The surface this nanobody covers is a mostly helical patch on the enzyme S-adenosylmethionine decarboxylase, with acidic side chains lying beside leucine and aromatic rings. All structures and outcomes here are computed, with each predicted complex judged at its interface, and nothing is measured.

Target: MGVVAIKQIEPAQEVWGIASSIDIYDCDPDKIRDADYIKNFVRDLCDLIDMKRFGETQVVHFGEDEKVAGFSMVQLIETSLISAHFANMTNTTYLDVFSCKPYDPEVVKNFAAGYFGGSTTNINVTYRK

Starting nanobody: QVQLQESGGGLVQAGGSLRLSCTVSGRTELVVLVGWFRQAAGKGREFVAAMIVANGKTYHTDSVKGRFTISKDSAKNTMYLQMNSLKPEDTAVYYCAHTVYLHLPRRAEAYVNWGQGTQVTVSS

The two are predicted to dock like this:
């Protein structure tokens, strides 16, 4: 009698992977414009969530359209990939973490916000089947 | 704001054991890597051991490896440093601190908030 609806507040089925889309607002402008700092973040994130990196972290600045200019980052991991864009105009970090190995999206969100000095965040988690 | 408080120090004979505690309060979600440092009289702060809270990975300086063990009790927001086979050269004020920089576990300059310290004295 109404109890069944409570059980479906999150996907509870078998999950192949977790994809988190994390926005971090009001980041430290020096940190998000520092390619080596971004590489260190990826190394430290992978150590935090026990993901093994495959290959070098790619960090490339795109600057032709100032409205979206900033660093983009990709990192292959053995269980899928991590990517981000660091927007210069708004000092916003857009981080995506996709892995078939489970991890805690809230831990990632709090870590990334602390690392880049963001004041507020938005997170959206997709359970891939 | 994150606060750390050390306890468990004291006087012990060489060869003895002590367990230090580091209790974390405030915004504990910001605490990623907890490290122990020590400062002997007239010297700088020296790295002892550290642990990544989320996954339990640990680091030790060579001189304490095998003698000191770092552990946690997540329900109590407390990190422990078990110190066995203590030597007079282990005499120091022991501090706990935290950082987000996991690639810099041994660098005191990377740590942001520090406890007030607890004295450990090992007599011969």
């Amino acid at each position: 009698m109404g109890v069944v609806a409570i059980k479906q507040i999150e996907p509870a089925q078998e999950v192949w992977g977790i994809a988190s889309s994390i926005d971090i607002y009001d980041c430290d402008p020096d940190k998000i414009r520092d390619a080596d700092y971004i590489k260190n973040f990826v190394r430290d994130l992978c150590d935090l969530i026990d993901m093994k990196r495959f290959g070098e972290t790619q960090v490339v600045h795109f600057g032709e359209d100032e409205k979206v200019a900033g660093f983009s980052m990709v990192q292959l991991i053995e269980t899928s990939l991590i990517s981000a864009h660091f927007a210069n105009m708004t000092n916003t970090t857009y981080l995506d973490v996709f892995s078939c190995k489970p991890y805690d999206p809230e831990v990632v969100k709090n870590f990334a916000a602390g690392y880049f000095g963001g004041s507020t965040t938005n997170i959206n988690v997709t359970y891939r089947k | 704001q994150v606060q750390l408080q050390e306890s468990g120090g004291g006087l012990v004979q060489a060869g003895g054991s002590l367990r230090l505690s580091c209790t974390v309060s405030g915004r504990t979600e910001l605490v990623v890597l907890v490290g122990w440092f020590r400062q002997a009289a007239g010297k700088g702060r020296e790295f002892v051991a550290a642990m990544i809270v989320a996954n339990g990975k640990t680091y030790h300086t060579d001189s304490v490896k095998g003698r000191f063990t770092i552990s946690k009790d997540s329900a109590k927001n407390t990190m422990y440093l078990q110190m066995n086979s203590l030597k007079p050269e282990d005499t120091a004020v022991y501090y706990c601190a935290h950082t987000v920089y996991l690639h810099l576990p041994r660098r005191a300059e990377a740590y942001v908030n520090w406890g007030q310290g607890t004295q450990v004295t090992v007599s011969s």

Numbering runs sequentially along each chain, without an antibody scheme. At the start, the binder's CDR3 lays Val100, Tyr101, Leu102 and His103 across the patch, while Glu29 and Val32 in CDR1 and Asn55 in CDR2 add further contacts. Each round makes substitutions in the running best, initially this design.

## Round 1: CDR2 and CDR3

Is N55V/L102M/H103R worth synthesizing for tighter binding? No, it is predicted to bind far worse, and it yields no reliable pose. In the starting binder, Asn55 hydrogen-bonds to the backbone of target Asp47 and Leu48, Leu102 rests against target Asp44, Asp47 and Leu48, and His103 hydrogen-bonds to Asp44. Valine has no polar side chain, and methionine and arginine change the shape of the loop's surface, so any of the three could be responsible.

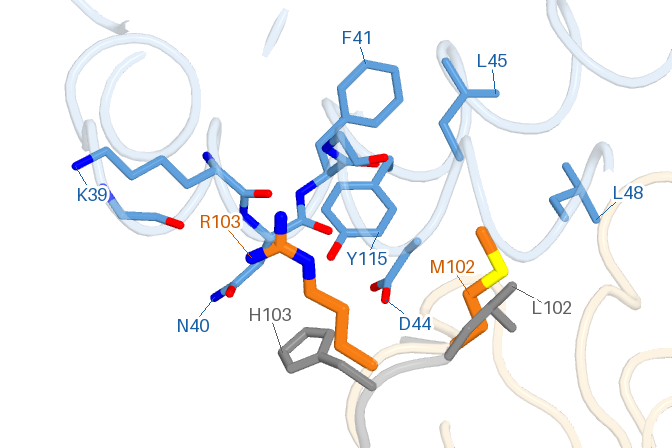
H103R/L102M is overlaid on the earlier pose near target Asn40, Asp44 and Leu48, with old side chains gray, new ones orange and target residues blue. Throughout, dashed lines are the polar contacts of just the one model drawn; some don't hold up in repeat predictions, and the text doesn't count them.

## Round 2: Positions 100 and 102

Would V100Y/L102K help or hurt the interaction? It is predicted to hurt badly, leaving no trustworthy pose. Binder Val100 lies against target Tyr115, where tyrosine adds bulk. Lysine at 102 brings a charge near the target's aspartates, but may fit poorly against Leu48.

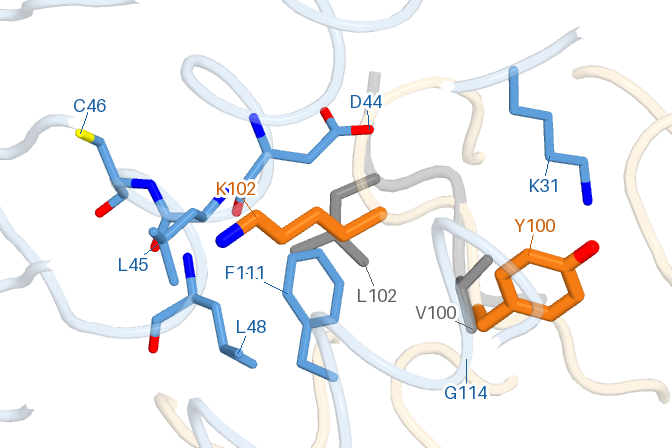
V100Y/L102K is overlaid on the earlier pose near target Asp44, Leu48 and Phe111.

## Round 3: Proline and glycine

Does A54P/Y101G reduce binding? Yes, sharply, in the prediction. Binder Tyr101 packs against target Tyr37 and Tyr115 and hydrogen-bonds to Tyr37, whereas glycine only grazes Asp44 and Tyr115. In CDR2, Pro54 gains packing on target Leu48 and Val107, but binder Asn55 and Leu102 lose contacts with Asp47. Removing the ring is the likelier cause.

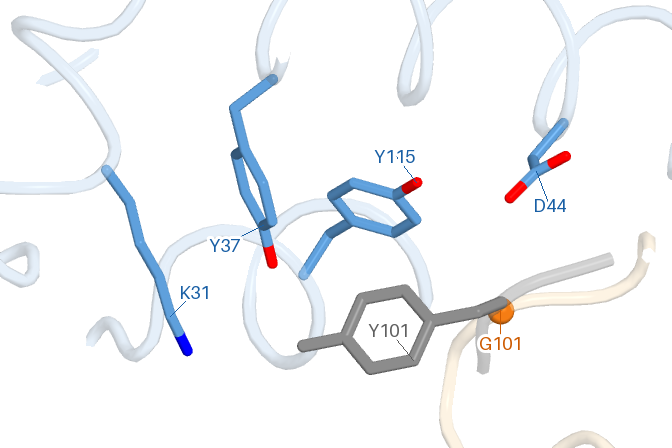
Y101G is shown with target Tyr37, Asp44 and Tyr115.

## Round 4: CDR1 and CDR2

Is E29K/I52T worth making for tighter binding? Probably not, as predicted binding looks unchanged. Binder position 29 touches target Asn110 with either charge, and position 52 only brushes target Leu48 before and after. Binder Lys57 gains a salt bridge to target Asp47, without a net benefit. The starting design remains the running best.

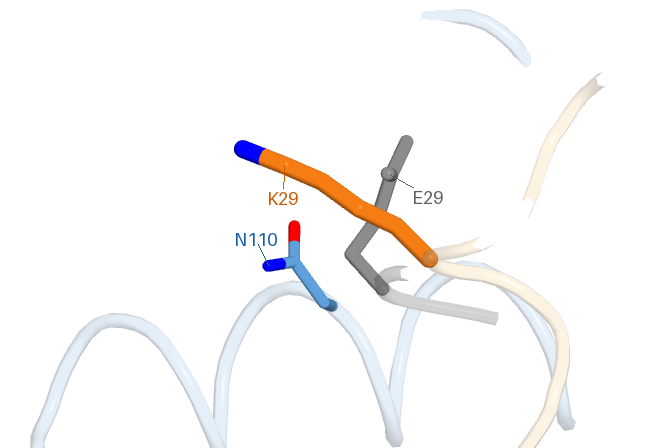
E29K is shown beside target Asn110.

## Round 5: Positions 55, 100 and 101

Would N55S/V100L/Y101D help or hurt? The model says it hurts greatly, and finds no dependable pose. Serine shortens the binder's reach toward the target backbone, and leucine enlarges the group facing target Tyr115. Aspartate replaces the ring at 101 with a negative charge near target Asp44, a plausible source of repulsion.

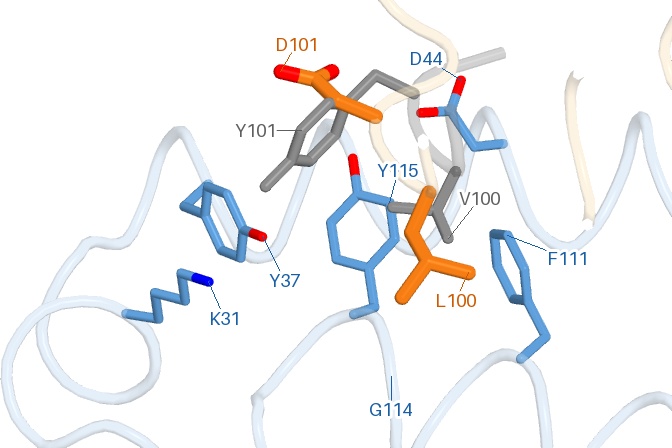
Y101D/V100L is shown with target Tyr37, Asp44 and Tyr115.

## Round 6: Along CDR3

Does V100E/P105Y/R107K reduce binding? No, it increases predicted binding, and this variant becomes the running best. Binder Glu100 lies against target Tyr115 as valine did, and binder positions 105 and 107 make no lasting target contact before or after. The contacts do not explain the gain.

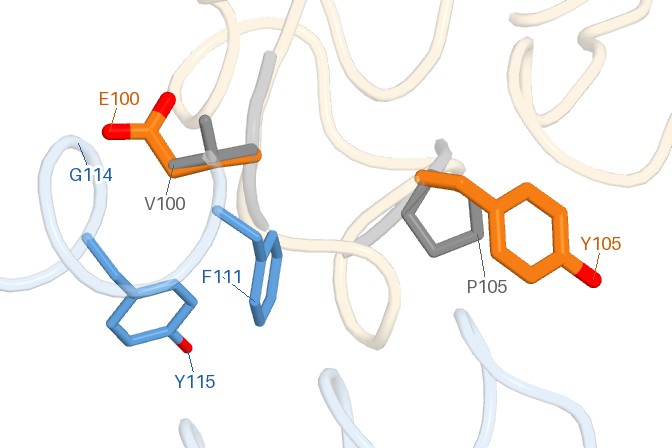
V100E/P105Y is shown with target Phe111, Gly114 and Tyr115.

## Round 7: Positions 54 and 101

Is A54L/Y101D worth synthesizing? No, its modelled binding is far worse, with no convincing pose. Binder Ala54 only skims target Leu48 and Val107, and leucine might crowd them. Aspartate again removes the ring that meets target Tyr37 and Tyr115. Its presence in round 5 as well casts suspicion on it, though it never appears alone.

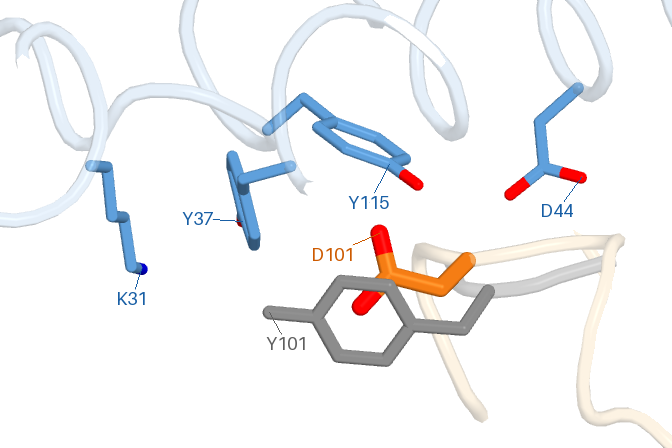
Y101D is overlaid on the earlier pose near target Tyr37, Asp44 and Tyr115.

## Round 8: Three CDR3 positions

Would E100T/L102R/H103T help or hurt? It is expected to hurt severely, and no credible pose emerges. Besides shortening the binder side chain at target Tyr115, it replaces Leu102 and His103, which both hydrogen-bond to target Asp44. Threonine probably cannot match histidine's spread across target Asn40, Arg43 and Asp44, and arginine may be too long and polar for leucine's place.

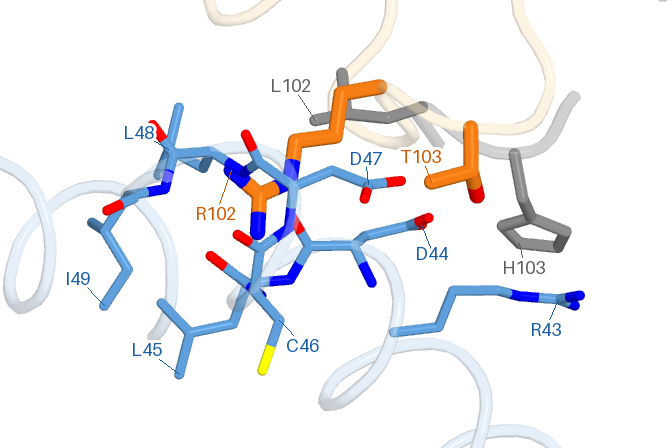
H103T/L102R is overlaid on the earlier pose near target Arg43, Asp44, Asp47 and Leu48.

## Round 9: Positions 55 and 101

Does N55V/Y101K reduce binding? Yes, the predicted loss is large, and the binder shifts on the target. Val55 gives up asparagine's hydrogen bonds to the target backbone and hardly reaches Leu48. Lys101 loses target Tyr37 and only brushes Asp44 and Tyr115. Two attachments weaken together, so either may matter.

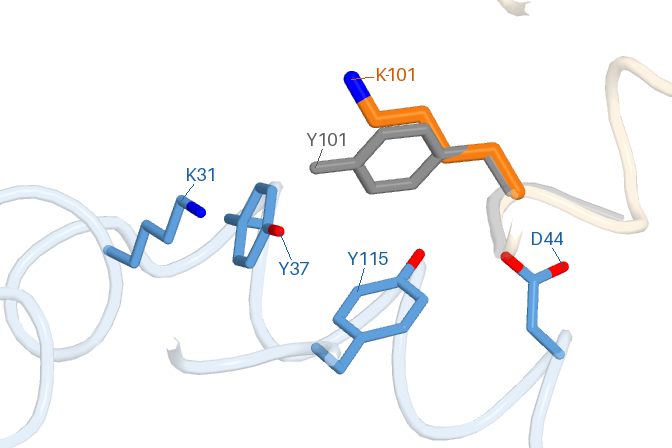
Y101K is shown with target Tyr37, Asp44 and Tyr115.

## Round 10: Positions 32 and 55

Is V32T/N55R worth making for tighter binding? Yes, it likely is, since predicted binding improves, and it becomes the running best. Binder Thr32 keeps valine's contact with target Phe111. Arg55 retains the hydrogen bond to the backbone of target Asp47, loses that to Leu48, and adds salt bridges to Asp47 and Asp50. Binder Lys57 and Tyr59 also engage Asp47, through a salt bridge and a hydrogen bond. A long, positive side chain suits this acidic edge and probably explains the gain, although it is not tested alone.

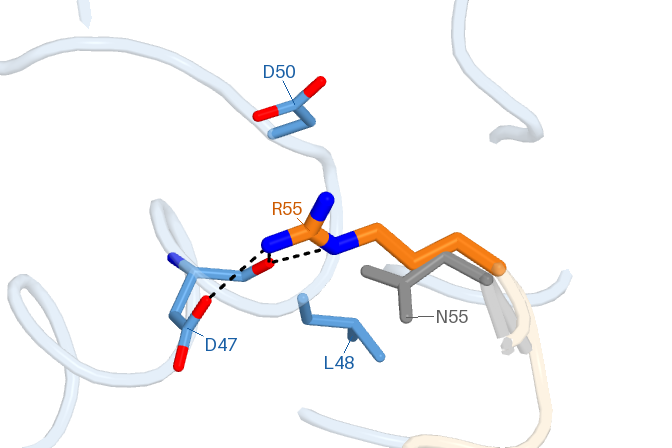
N55R is shown with target Asp47, Leu48 and Asp50.

## Round 11: Positions 55 and 100

Would R55K/E100V help or hurt? Neither, really, in the prediction, so the running best stays. Binder Lys55 preserves arginine's contacts with target Asp47 and Asp50, and Val100 still meets target Tyr115, though binder Tyr59 loses its hydrogen bond. Either basic residue seems to serve at 55, and glutamate appears dispensable at 100.

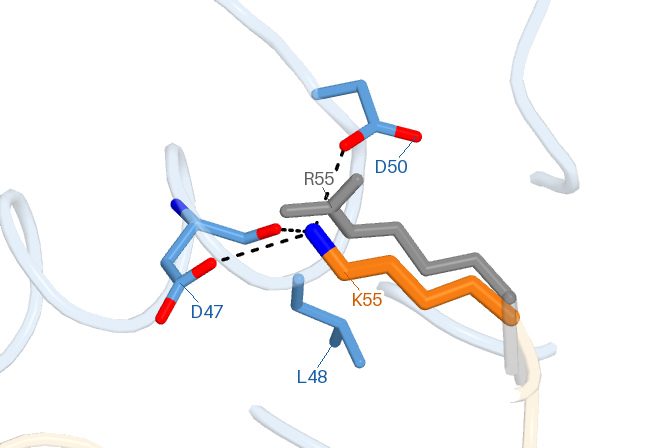
R55K is shown with target Asp47, Leu48 and Asp50.

## Round 12: Two aromatic rings

Does T32F/E100W reduce binding? No, computed binding holds, and the running best is retained. Binder Phe32 spreads from target Phe111 to Leu48 and Asn110, while Trp100 adds target Phe111 and Gly114 to its Tyr115 contact. Binder Tyr59 loses its bond to target Asp47. There is evidently room for bulk here, but the broader contact brings no net gain.

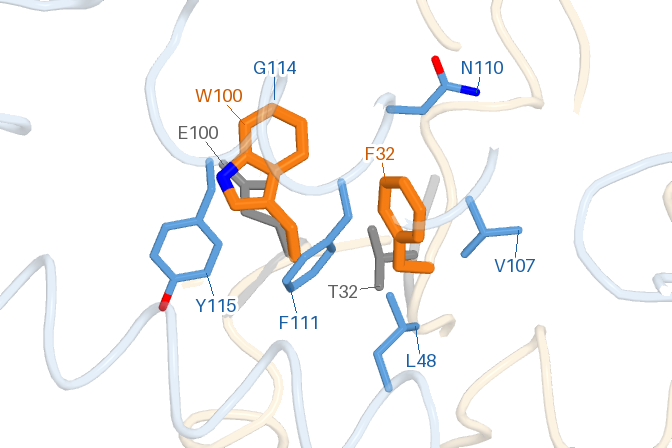
E100W/T32F is shown with target Leu48, Asn110, Phe111 and Tyr115.

## Round 13: Positions 55, 59 and 101

Is R55K/Y59R/Y101V worth synthesizing? No, it is predicted to bind much more weakly. Binder Lys55 keeps only its salt bridge to target Asp50, although Arg59 now pairs with Asp47 and Lys57 reaches Asp50. Val101 loses target Tyr37 and scarcely touches Tyr115, and its neighbors Glu100 and Leu102 each lose a packing contact. Since lysine at 55 is tolerated in round 11, the short valine is the leading suspect.

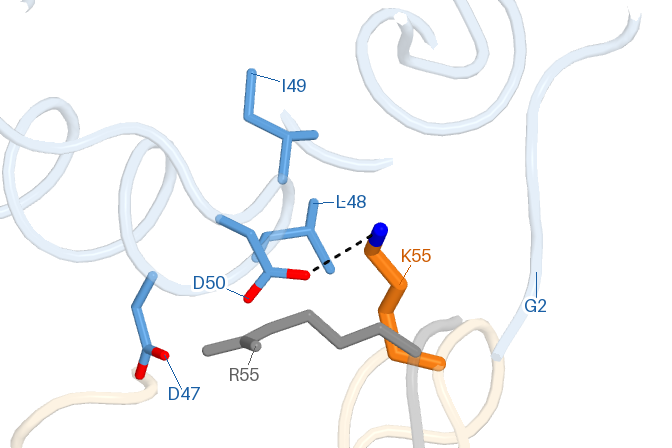
R55K is shown with target Asp47, Leu48 and Asp50.

## Round 14: All three loops

Would E29T/Y59F/L102A help or hurt? It hurts heavily in the model, with no reliable pose. Threonine shortens the binder side chain at target Asn110, and phenylalanine lacks the hydroxyl that bonds to target Asp47. That bond is expendable in rounds 11 and 12, which points more toward Ala102, probably too small to cover target Asp44, Asp47 and Leu48.

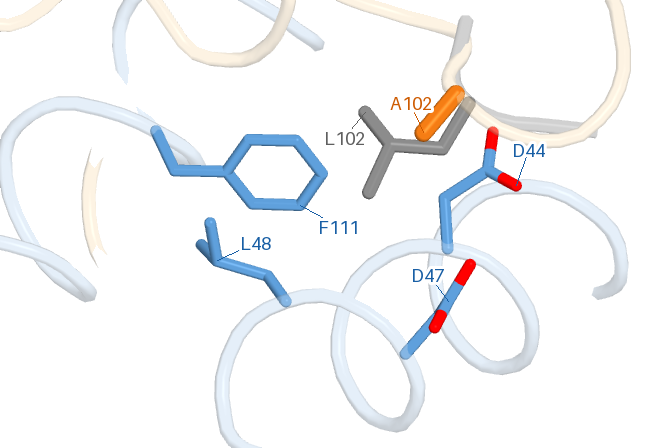
L102A is overlaid on the earlier pose near target Asp44, Asp47 and Leu48.

## Round 15: Positions 59 and 101

Does Y59K/Y101R reduce binding? No, predicted binding stays about level, and the running best stands. Binder Lys59 forms a salt bridge to target Asp47 as Lys57 loses its own. Arg101 gives up target Tyr37 but still packs against Tyr115. Its flat guanidinium group may stand in for a ring in a way that lysine cannot, though Lys59 could also be compensating.

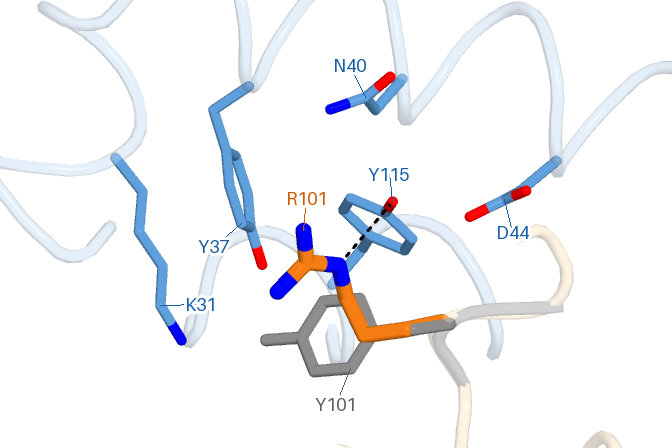
Y101R is shown with target Tyr37, Asp44 and Tyr115.

## What this target favors

The best design comes from round 10 and carries V32T/N55R/V100E/P105Y/R107K. Its predicted binding is far better than the start's, and its interface is modelled with confidence.

Final nanobody: QVQLQESGGGLVQAGGSLRLSCTVSGRTELVTLVGWFRQAAGKGREFVAAMIVARGKTYHTDSVKGRFTISKDSAKNTMYLQMNSLKPEDTAVYYCAHTEYLHLYRKAEAYVNWGQGTQVTVSS

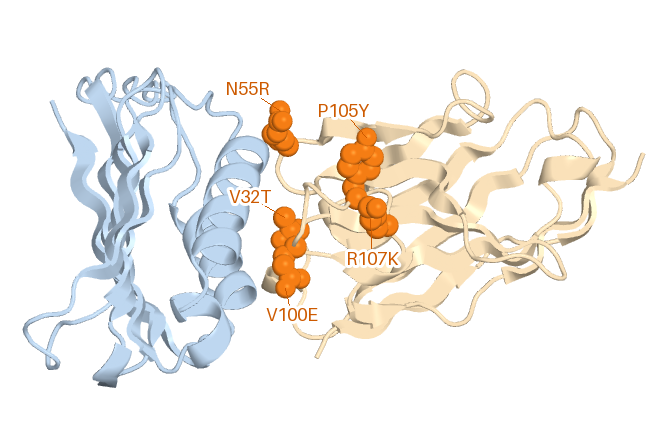
The final complex shows the target in pale blue, the binder in pale orange and the side chains that differ from the start as orange spheres.

The predictions favor keeping the binder's CDR3 core. Position 101 suits a large, flat side chain against target Tyr115, either tyrosine, which also bonds to Tyr37, or possibly arginine. Variants with glycine, aspartate, lysine or valine there all fare far worse. So does every variant replacing Leu102 or His103, the pair around target Asp44, although these substitutions always come with others.

In CDR2, the predictions favor arginine or lysine at 55, facing target Asp47 and Asp50, with support from binder positions 57 and 59. Binder positions 29, 32 and 100 look more permissive, but added bulk at 32 and 100 earns no predicted advantage. Above all, the models argue against giving up CDR3's close fit in exchange for extra contacts elsewhere.